# An antibody Fv against a Maritalea AsnC/Lrp ligand-binding domain

The surface covered by this antibody Fv ran along an acidic helix, through the loop that follows it, and onto neighbouring strands. It belongs to an AsnC/Lrp ligand binding domain-containing transcription regulator from Maritalea.

Target: MTCVFVQLRCKPGKTYEVADQIHEREIVSELYSTSGNFDLMMKIYIPEGEDVGMFINDNIVDIEGIERSLTTLTFKTF

Starting Fv: VH: QVQLVQSGAEVKKPGSSVKVSCKASGYDFEFHGINWVRQAPGQGLEWMGRIILVFDNIDYNGKFKGRVTITADKSTSTAYMELSSLRSEDTAVYYCARIDSKNHALAYWGQGTLVTVSS VL: DIVMTQTPLSLPVTPGEPASISCRSSKSYLYSSAKNYIYWYLQKPGQSPQLLIYQVSNRASGVPDRFSGSGSGTDFTLKISRVEAEDVGVYYCAQSHRGRRTFGGGTKVEIK

Folding the sequences together gives this model.
Amino acid sequence: MTCVFVQLRCKPGKTYEVADQIHEREIVSELYSTSGNFDLMMKIYIPEGEDVGMFINDNIVDIEGIERSLTTLTFKTF
Amino acid sequence: QVQLVQSGAEVKKPGSSVKVSCKASGYDFEFHGINWVRQAPGQGLEWMGRIILVFDNIDYNGKFKGRVTITADKSTSTAYMELSSLRSEDTAVYYCARIDSKNHALAYWGQGTLVTVSS
Amino acid sequence: DIVMTQTPLSLPVTPGEPASISCRSSKSYLYSSAKNYIYWYLQKPGQSPQLLIYQVSNRASGVPDRFSGSGSGTDFTLKISRVEAEDVGVYYCAQSHRGRRTFGGGTKVEIK
Repeated sequence: MTCVFVQLRCKPGKTYEVADQIHEREIVSELYSTSGNFDLMMKIYIPEGEDVGMFINDNIVDIEGIERSLTTLTFKTF
Repeated sequence: QVQLVQSGAEVKKPGSSVKVSCKASGYDFEFHGINWVRQAPGQGLEWMGRIILVFDNIDYNGKFKGRVTITADKSTSTAYMELSSLRSEDTAVYYCARIDSKNHALAYWGQGTLVTVSS
Repeated sequence: DIVMTQTPLSLPVTPGEPASISCRSSKSYLYSSAKNYIYWYLQKPGQSPQLLIYQVSNRASGVPDRFSGSGSGTDFTLKISRVEAEDVGVYYCAQSHRGRRTFGGGTKVEIK
């Protein structure tokens, strides 16, 4: 399985609404509000053999209130 | 086909514990949450908690804090709900349920397990 | 804590007539335009709950178009345009917030 971090920039006033929609999907290990260029940070695990881009699109694309996202792949845990 | 099959009815004394099982089939068990919901006789439904095994993500209704323990076993595709320090008001049918991935509603339900707490 | 209040508690109906069930939440988790996480379930006698309506107004797969959901804010309604004998049972509304669920007390629909 693949660990992936996704940062979300939300439309003004939409951060909590976006977070709630993410929780309803039951796909996230950890979800935090953050300062800086993004409003949310989440840690997810993707099933082995799944396309990471497709998984994110299938599970995130229909969430209203997201302006942009940044997906960070991981390769090794230390 | 998604199926959730629960353990049989139990009769328990006050102060004891009960552990209800929910065996899943027809999907990749560890990547989907199992939710627990109970229904006291003649009453409505009450959400108890949820586990998503692969994420080590366990969430509890605070009403049951300290008395409910939700676990899962990947090798048997089985989730468990254990309720301790049983009281007569814990008499209920206990359901396991899973969301539909598209609409995120609890769409797949086990058959229910009646737990009766009496002296 | 969120309380979901359903009315009526009991609803005797004649087959072919309409039925309406109200559900009110004690708190609103409104989102603009907004996907309220309001669900309706039917529990037929001796069965587990079955999903009828998700996210206020969307019918689940296989649910007849005589069932419709509506509402916003704290007030939500399930309507059955023509009740059939197979529609008897207890109807529950539910609200989800952060993946945690709260159910209404139920409305028993029965043939009079």

Every structure here was modelled, and every verdict on binding is a prediction drawn from the modelled interface, with nothing measured. Antibody residues carry H: or L: for the heavy or light chain, numbered sequentially along each, and target residues have no prefix.

At the start, the light chain lay along the helix at E17, D20, Q21 and E24. The heavy chain covered R25, the loop from E26 to V28, and a patch around M1, S29, Y45 and P47. Each design was made from the best so far, the incumbent, and compared with it.

## The heavy chain at the E26 loop

Design 1 combined H:N35→G and H:N57→F, replacing asparagines that hydrogen-bonded to E26 and the V28 backbone, respectively. The predicted effect was strongly negative, and the Fv could not be placed reliably. Neither replacement has a polar side chain to make those bonds, and the phenyl ring may also have crowded the loop.

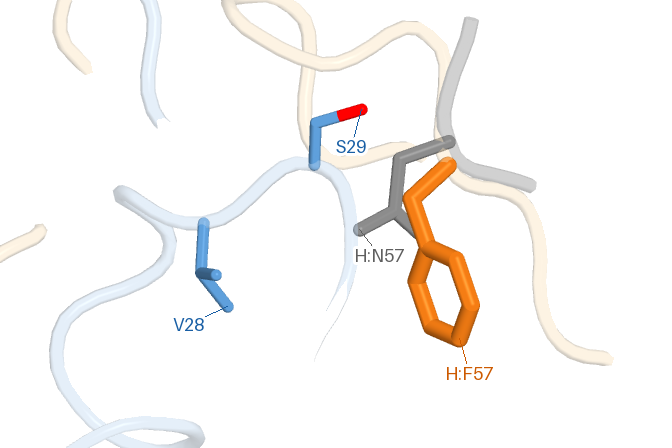
H:N57→F near V28 and S29, laid onto the earlier pose, with the old side chain gray, the new one orange and target residues blue. Here and below, any dashes link polar atoms that lie close in one sampled model; only those that persist from model to model count as bonds in the text.

In design 2, H:R50→Y replaced an arginine resting against E26. This edit alone had a large negative predicted effect and left no trustworthy pose. A flexible cation probably suited the glutamate much better than a rigid, neutral ring.

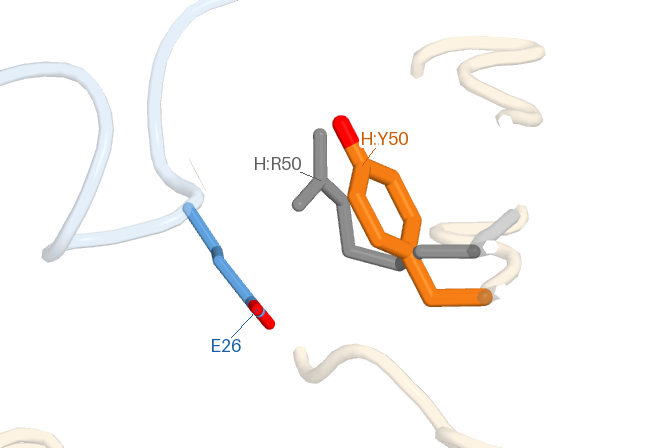
H:R50→Y beside target E26.

## The light chain along the helix

Design 3 made the edits L:Y31→G, L:S33→E and L:S96→L. The tyrosine had packed on E17 and D20 and hydrogen-bonded to D20, while L:S33 grazed E64 and L:S96 bonded to E24. The predicted effect was sharply negative, with no dependable placement. Removing hydroxyls from an acidic surface and adding a carboxylate near E64 could each have contributed.

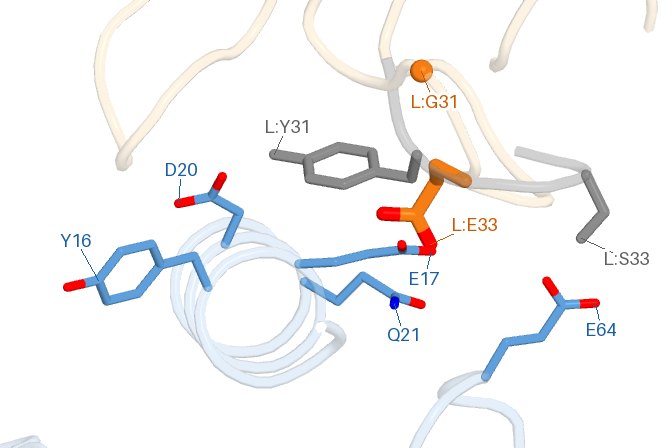
L:S33→E and L:Y31→G laid onto the earlier pose, with Y16, E17, D20, Q21 and E64.

## CDR-H2 at the strands

H:F55→P, in design 4, exchanged a ring that lay across I27, V28, S29 and Y45. The predicted effect was positive, and this became the incumbent. Proline still touched I27, V28 and S29, while H:V54 took over at Y45. Farther away, L:K35 reached D62, although the bonds from H:N35 to E26 and L:S32 to K14 lapsed. The aromatic ring was evidently dispensable, and proline may have stiffened the loop in a useful shape.

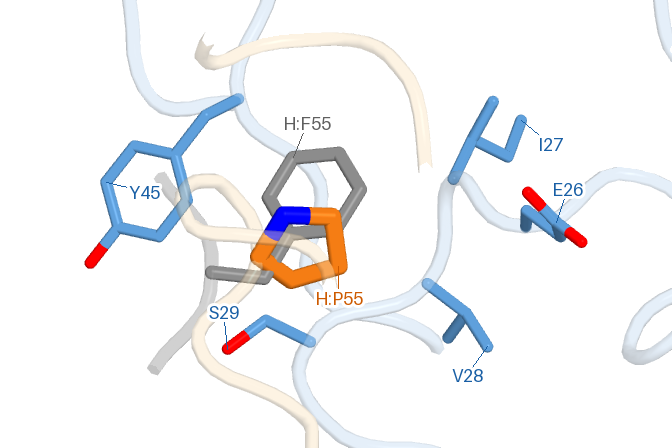
H:F55→P with E26, I27, V28, S29 and Y45.

## CDR-L1 and CDR-L3 around D20 and E24

Design 5 tried L:H97→Y, where the histidine packed on D20 and bonded through its backbone to E24. Here the predicted effect was negative. Tyrosine kept both interactions, so the local contacts did not explain the result. Losses elsewhere, including H:R50 packing on E26 and the L:Y37 bond to Q21, suggested that the larger ring had nudged the whole Fv.

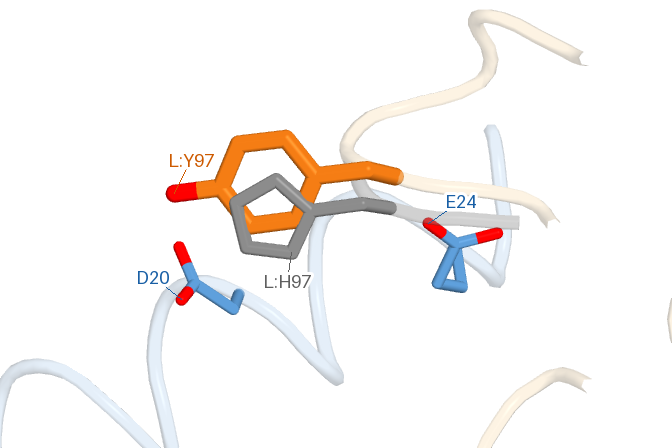
L:H97→Y beside D20 and E24.

Design 6 paired L:K35→N with L:R98→K. The lysine had touched D62 and bonded to its backbone; the arginine had packed on D20 and H23, salt-bridged D20 and made a backbone bond to E24. Together they had a negative predicted effect. L:N35 turned to bond with E17 and pack on Q21, while L:K98 retained only the backbone bond. In this setting, the new contacts apparently did not repay those surrendered.

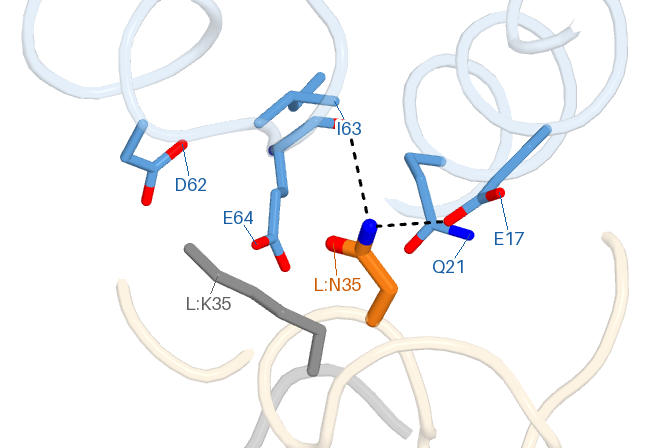
L:K35→N with E17, Q21, D62, I63 and E64.

In design 7, H:N35→S shortened a residue that by then only brushed E26, and L:Y37→I removed a tyrosine that packed on Q21 and E24 and bonded to Q21 and R25. The predicted effect was heavily negative, and the model found no convincing pose. The tyrosine had more to lose, and branched isoleucine may have fitted poorly, but the edits were not tested apart.

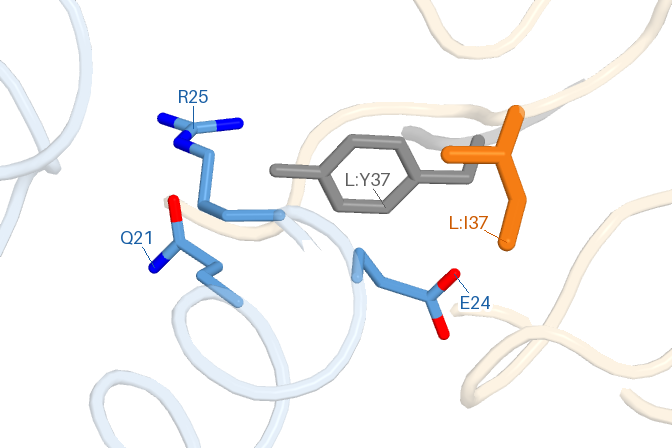
L:Y37→I near Q21, E24 and R25.

## The heavy chain from M1 to E26

Design 8 brought together H:F31→K, H:R50→T and H:I52→V. The phenylalanine had covered M1 and P47, and the other residues packed on E26, with the arginine also forming a salt bridge there. On balance, the predicted effect was negative. H:K31 kept P47 and salt-bridged E50, and H:V52 touched E26 and I27, but H:T50 scarcely reached E26. As in design 2, losing the charge beside E26 was a plausible cost, and the new peripheral salt bridge did not rescue the design.

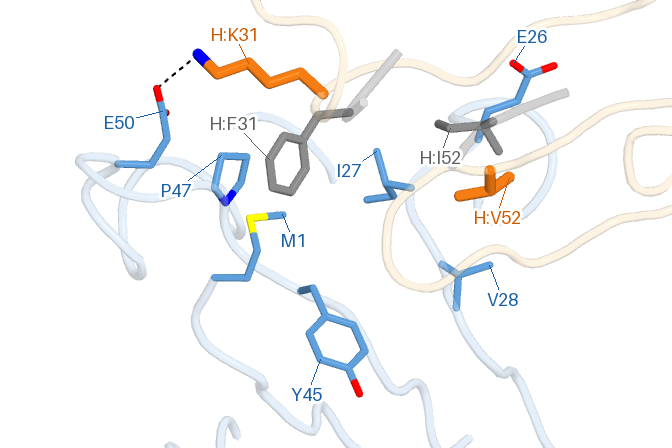
H:F31→K and H:I52→V with M1, E26, I27, Y45, P47 and E50.

## The light chain over Q21 and E24

Design 9 combined L:K35→N, L:Y37→L and L:Y39→R. The lysine had contacted D62, L:Y37 had engaged Q21, E24 and R25, and L:Y39 had no lasting target contact. The predicted effect was positive, giving a new incumbent.

L:R39 formed a salt bridge with E24, and L:L37 packed on D20 and E24. L:N35 settled against E17 and Q21, hydrogen-bonding to both and to the E64 backbone. Since that asparagine had also appeared in design 6, its value probably depended on its neighbours. The smaller residue at L:37 may have let the helix approach both it and the arginine, though no edit could be credited alone.

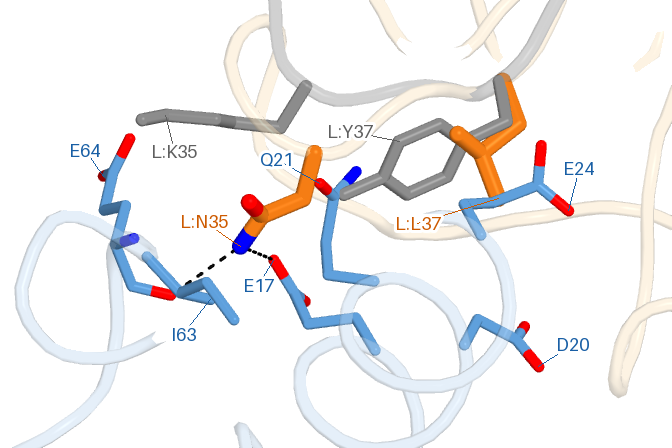
L:K35→N and L:Y37→L with E17, D20, Q21, E24 and E64, the old binder laid onto the new pose.

## The flanks at S29, D20 and E17

In design 10, H:N57→G removed bonds to the V28 and S29 backbone. It came with L:R98→K, replacing an arginine that packed on H23 and held D20 by a salt bridge and a backbone bond. The pair's predicted effect was positive, and it took over as incumbent.

H:G57 made no persistent contact, and L:K98 kept just the backbone bond. However, H:P55 gained a backbone bond to S29, H:V54 packed on S29, and H:E30 reached M1. Glycine may have let CDR-H2 settle onto the strand. The result also suggested that the lost side-chain contacts at these positions were not the whole explanation for designs 1 and 6.

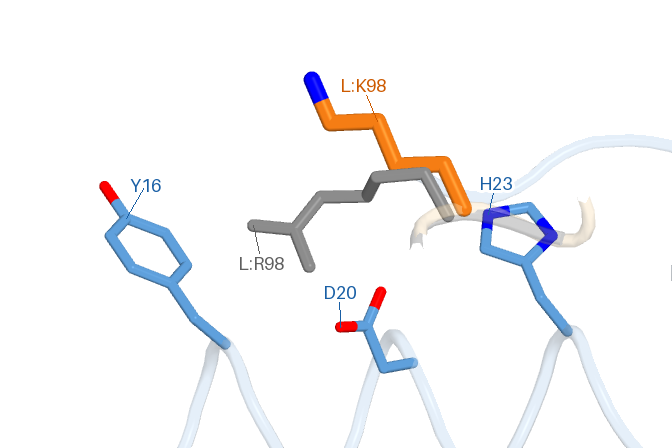
L:R98→K with Y16, D20 and H23.

Design 11 changed only L:S32→R, at a serine bonded to E17 through both backbone and side chain. The predicted effect was markedly negative. Despite the acidic surroundings, arginine found no stable partner, and L:Y31 lost its hold on D20. L:S33 and L:N36 met E17 instead, suggesting that the long side chain had displaced a closely fitted loop.

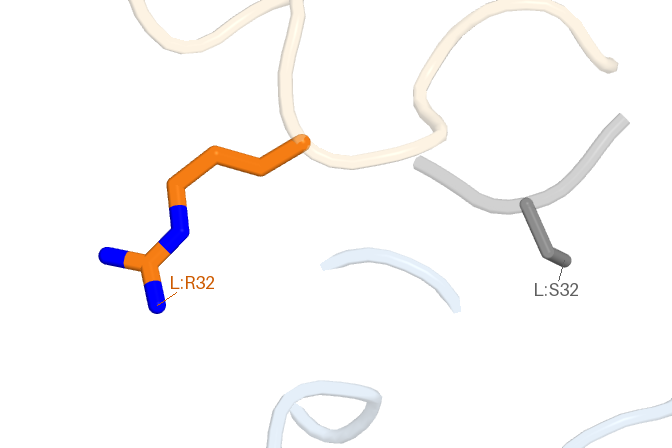
L:S32→R, with the old binder laid onto the new pose and no target residue close enough to draw.

## CDR-L3 at E24 and E26

Design 12 introduced L:S96→E and L:R101→T. The serine had hydrogen-bonded to E24, and the arginine had salt-bridged both E24 and E26. A large negative predicted effect followed, with no credible pose. Electrostatics offered a likely reason, since the edits removed a cation from these glutamates and put another acid beside them.

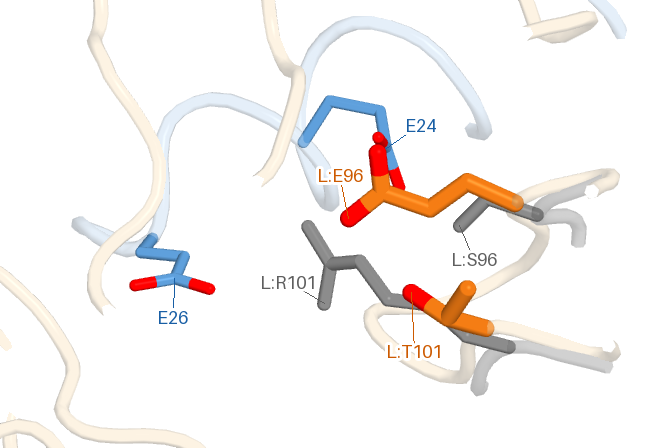
L:S96→E and L:R101→T laid onto the earlier pose, with E24 and E26.

## CDR-H2 and CDR-L1 across the site

Design 13 carried H:P55→G, L:Y31→G and L:R101→S. The proline had packed on Y45 and made a backbone bond to S29, the tyrosine had held E17 and D20, and the arginine had bridged E24 and E26. The predicted effect was strongly negative. H:G55 only skimmed V28 and S29, the light-chain replacements lost steady contact, and H:V54 left S29 and Y45. The cost was probably spread across the site.

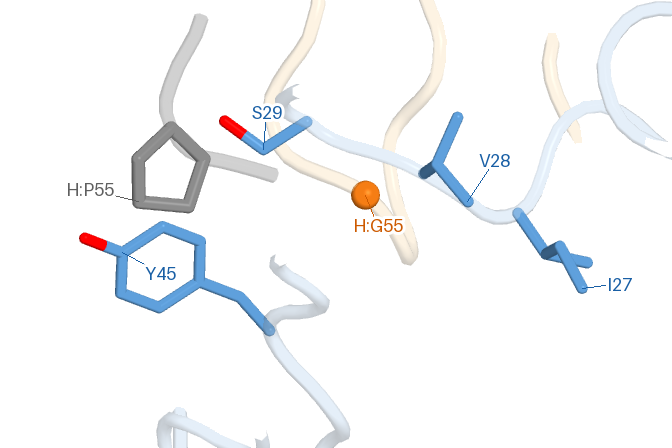
H:P55→G with I27, V28, S29 and Y45, the old binder laid onto the new pose.

Design 14 made chemically conservative edits: H:I52→L at the E26 contact, L:Y31→W at E17 and D20, and L:S32→T at the bonds to E17. Their predicted effect was large and negative. Leucine still packed on E26, but tryptophan moved to Y16, threonine disengaged, and H:V54 and H:P55 lost interactions with S29. CDR-L1 seemed to have little tolerance for extra bulk.

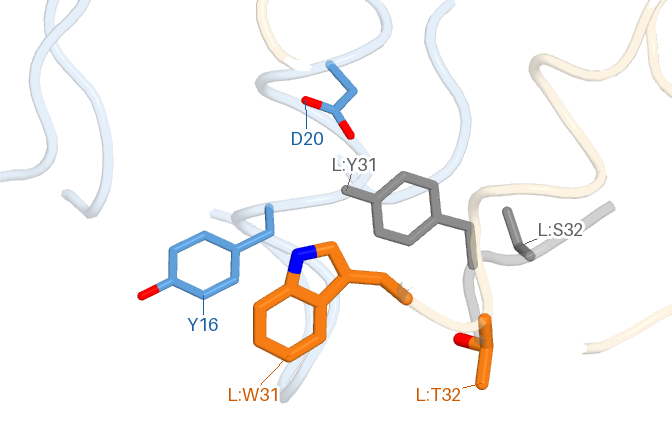
L:Y31→W and L:S32→T with Y16 and D20, the old binder laid onto the new pose.

In design 15, H:P55→D altered the contact with S29 and Y45, H:D56→G removed an acid lying close to target E30, and L:Y31→L replaced the tyrosine on E17 and D20. The predicted effect was again strongly negative. H:D55 bonded to S29 and kept Y45, but L:L31 touched only E17, and L:S32 lost its bond there. Any relief of charge repulsion was apparently outweighed, perhaps by the weakened grip on the helix.

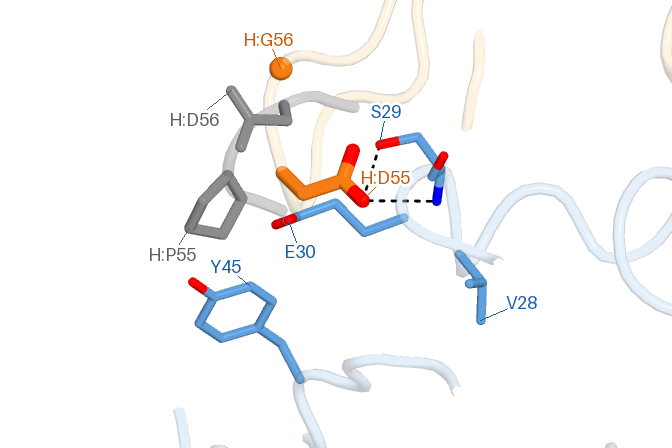
H:P55→D and H:D56→G with V28, S29, E30 and Y45.

Design 16 joined H:E30→M, at a contact with M1, to H:D56→N, near target E30, and L:Y31→I, over E17 and D20. The predicted effect proved severely negative. Methionine kept M1 and asparagine grazed S29, while isoleucine reached only E17 and H:P55 lost its bond to S29. Like leucine, isoleucine lacks a hydroxyl for D20, which probably contributed.

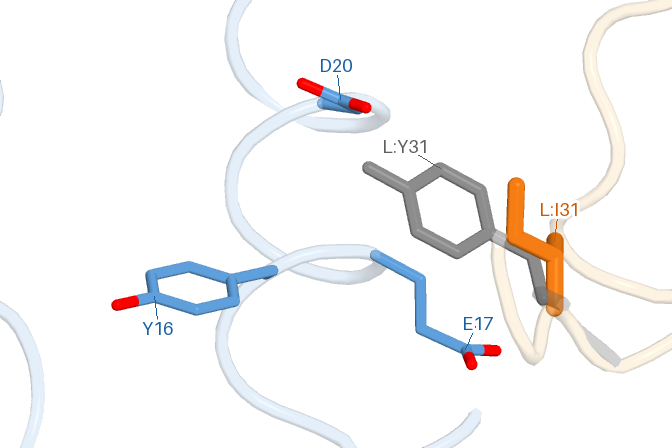
L:Y31→I with Y16, E17 and D20.

## What this surface wants

Design 10 was the best overall, with a confidently modelled interface and a large positive predicted effect relative to the start. It carried H:F55→P, H:N57→G, L:K35→N, L:Y37→L, L:Y39→R and L:R98→K.

Final Fv: VH: QVQLVQSGAEVKKPGSSVKVSCKASGYDFEFHGINWVRQAPGQGLEWMGRIILVPDGIDYNGKFKGRVTITADKSTSTAYMELSSLRSEDTAVYYCARIDSKNHALAYWGQGTLVTVSS VL: DIVMTQTPLSLPVTPGEPASISCRSSKSYLYSSANNLIRWYLQKPGQSPQLLIYQVSNRASGVPDRFSGSGSGTDFTLKISRVEAEDVGVYYCAQSHKGRRTFGGGTKVEIK

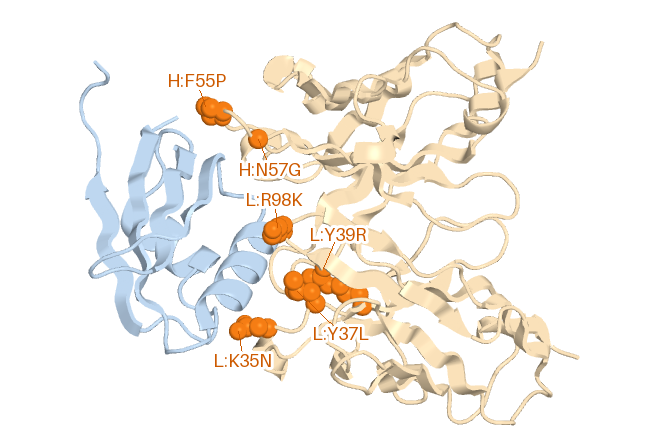
The final complex, with the target pale blue, the binder pale orange and side chains that differ from the start as orange spheres.

The predictions favored cations around E24 and E26, supplied by H:R50, L:R39 and L:R101, with small hydrogen-bonding partners at H:N35 and L:S96. Along the helix, they favored tyrosine at L:31 for D20, serine at L:32 for E17, histidine at L:97, and asparagine at L:35 together with leucine at L:37. Every design that replaced L:Y31 fared much worse, although each included other edits. At S29 and Y45, the preference was for a compact loop containing H:V54, H:P55 and H:G57.

The predictions argued against removing the central arginines, placing an acid beside E24, or enlarging L:S32 or L:H97. Even on this acidic surface, added positive charge appeared useful only where the side chain could reach a carboxylate without disturbing its neighbours.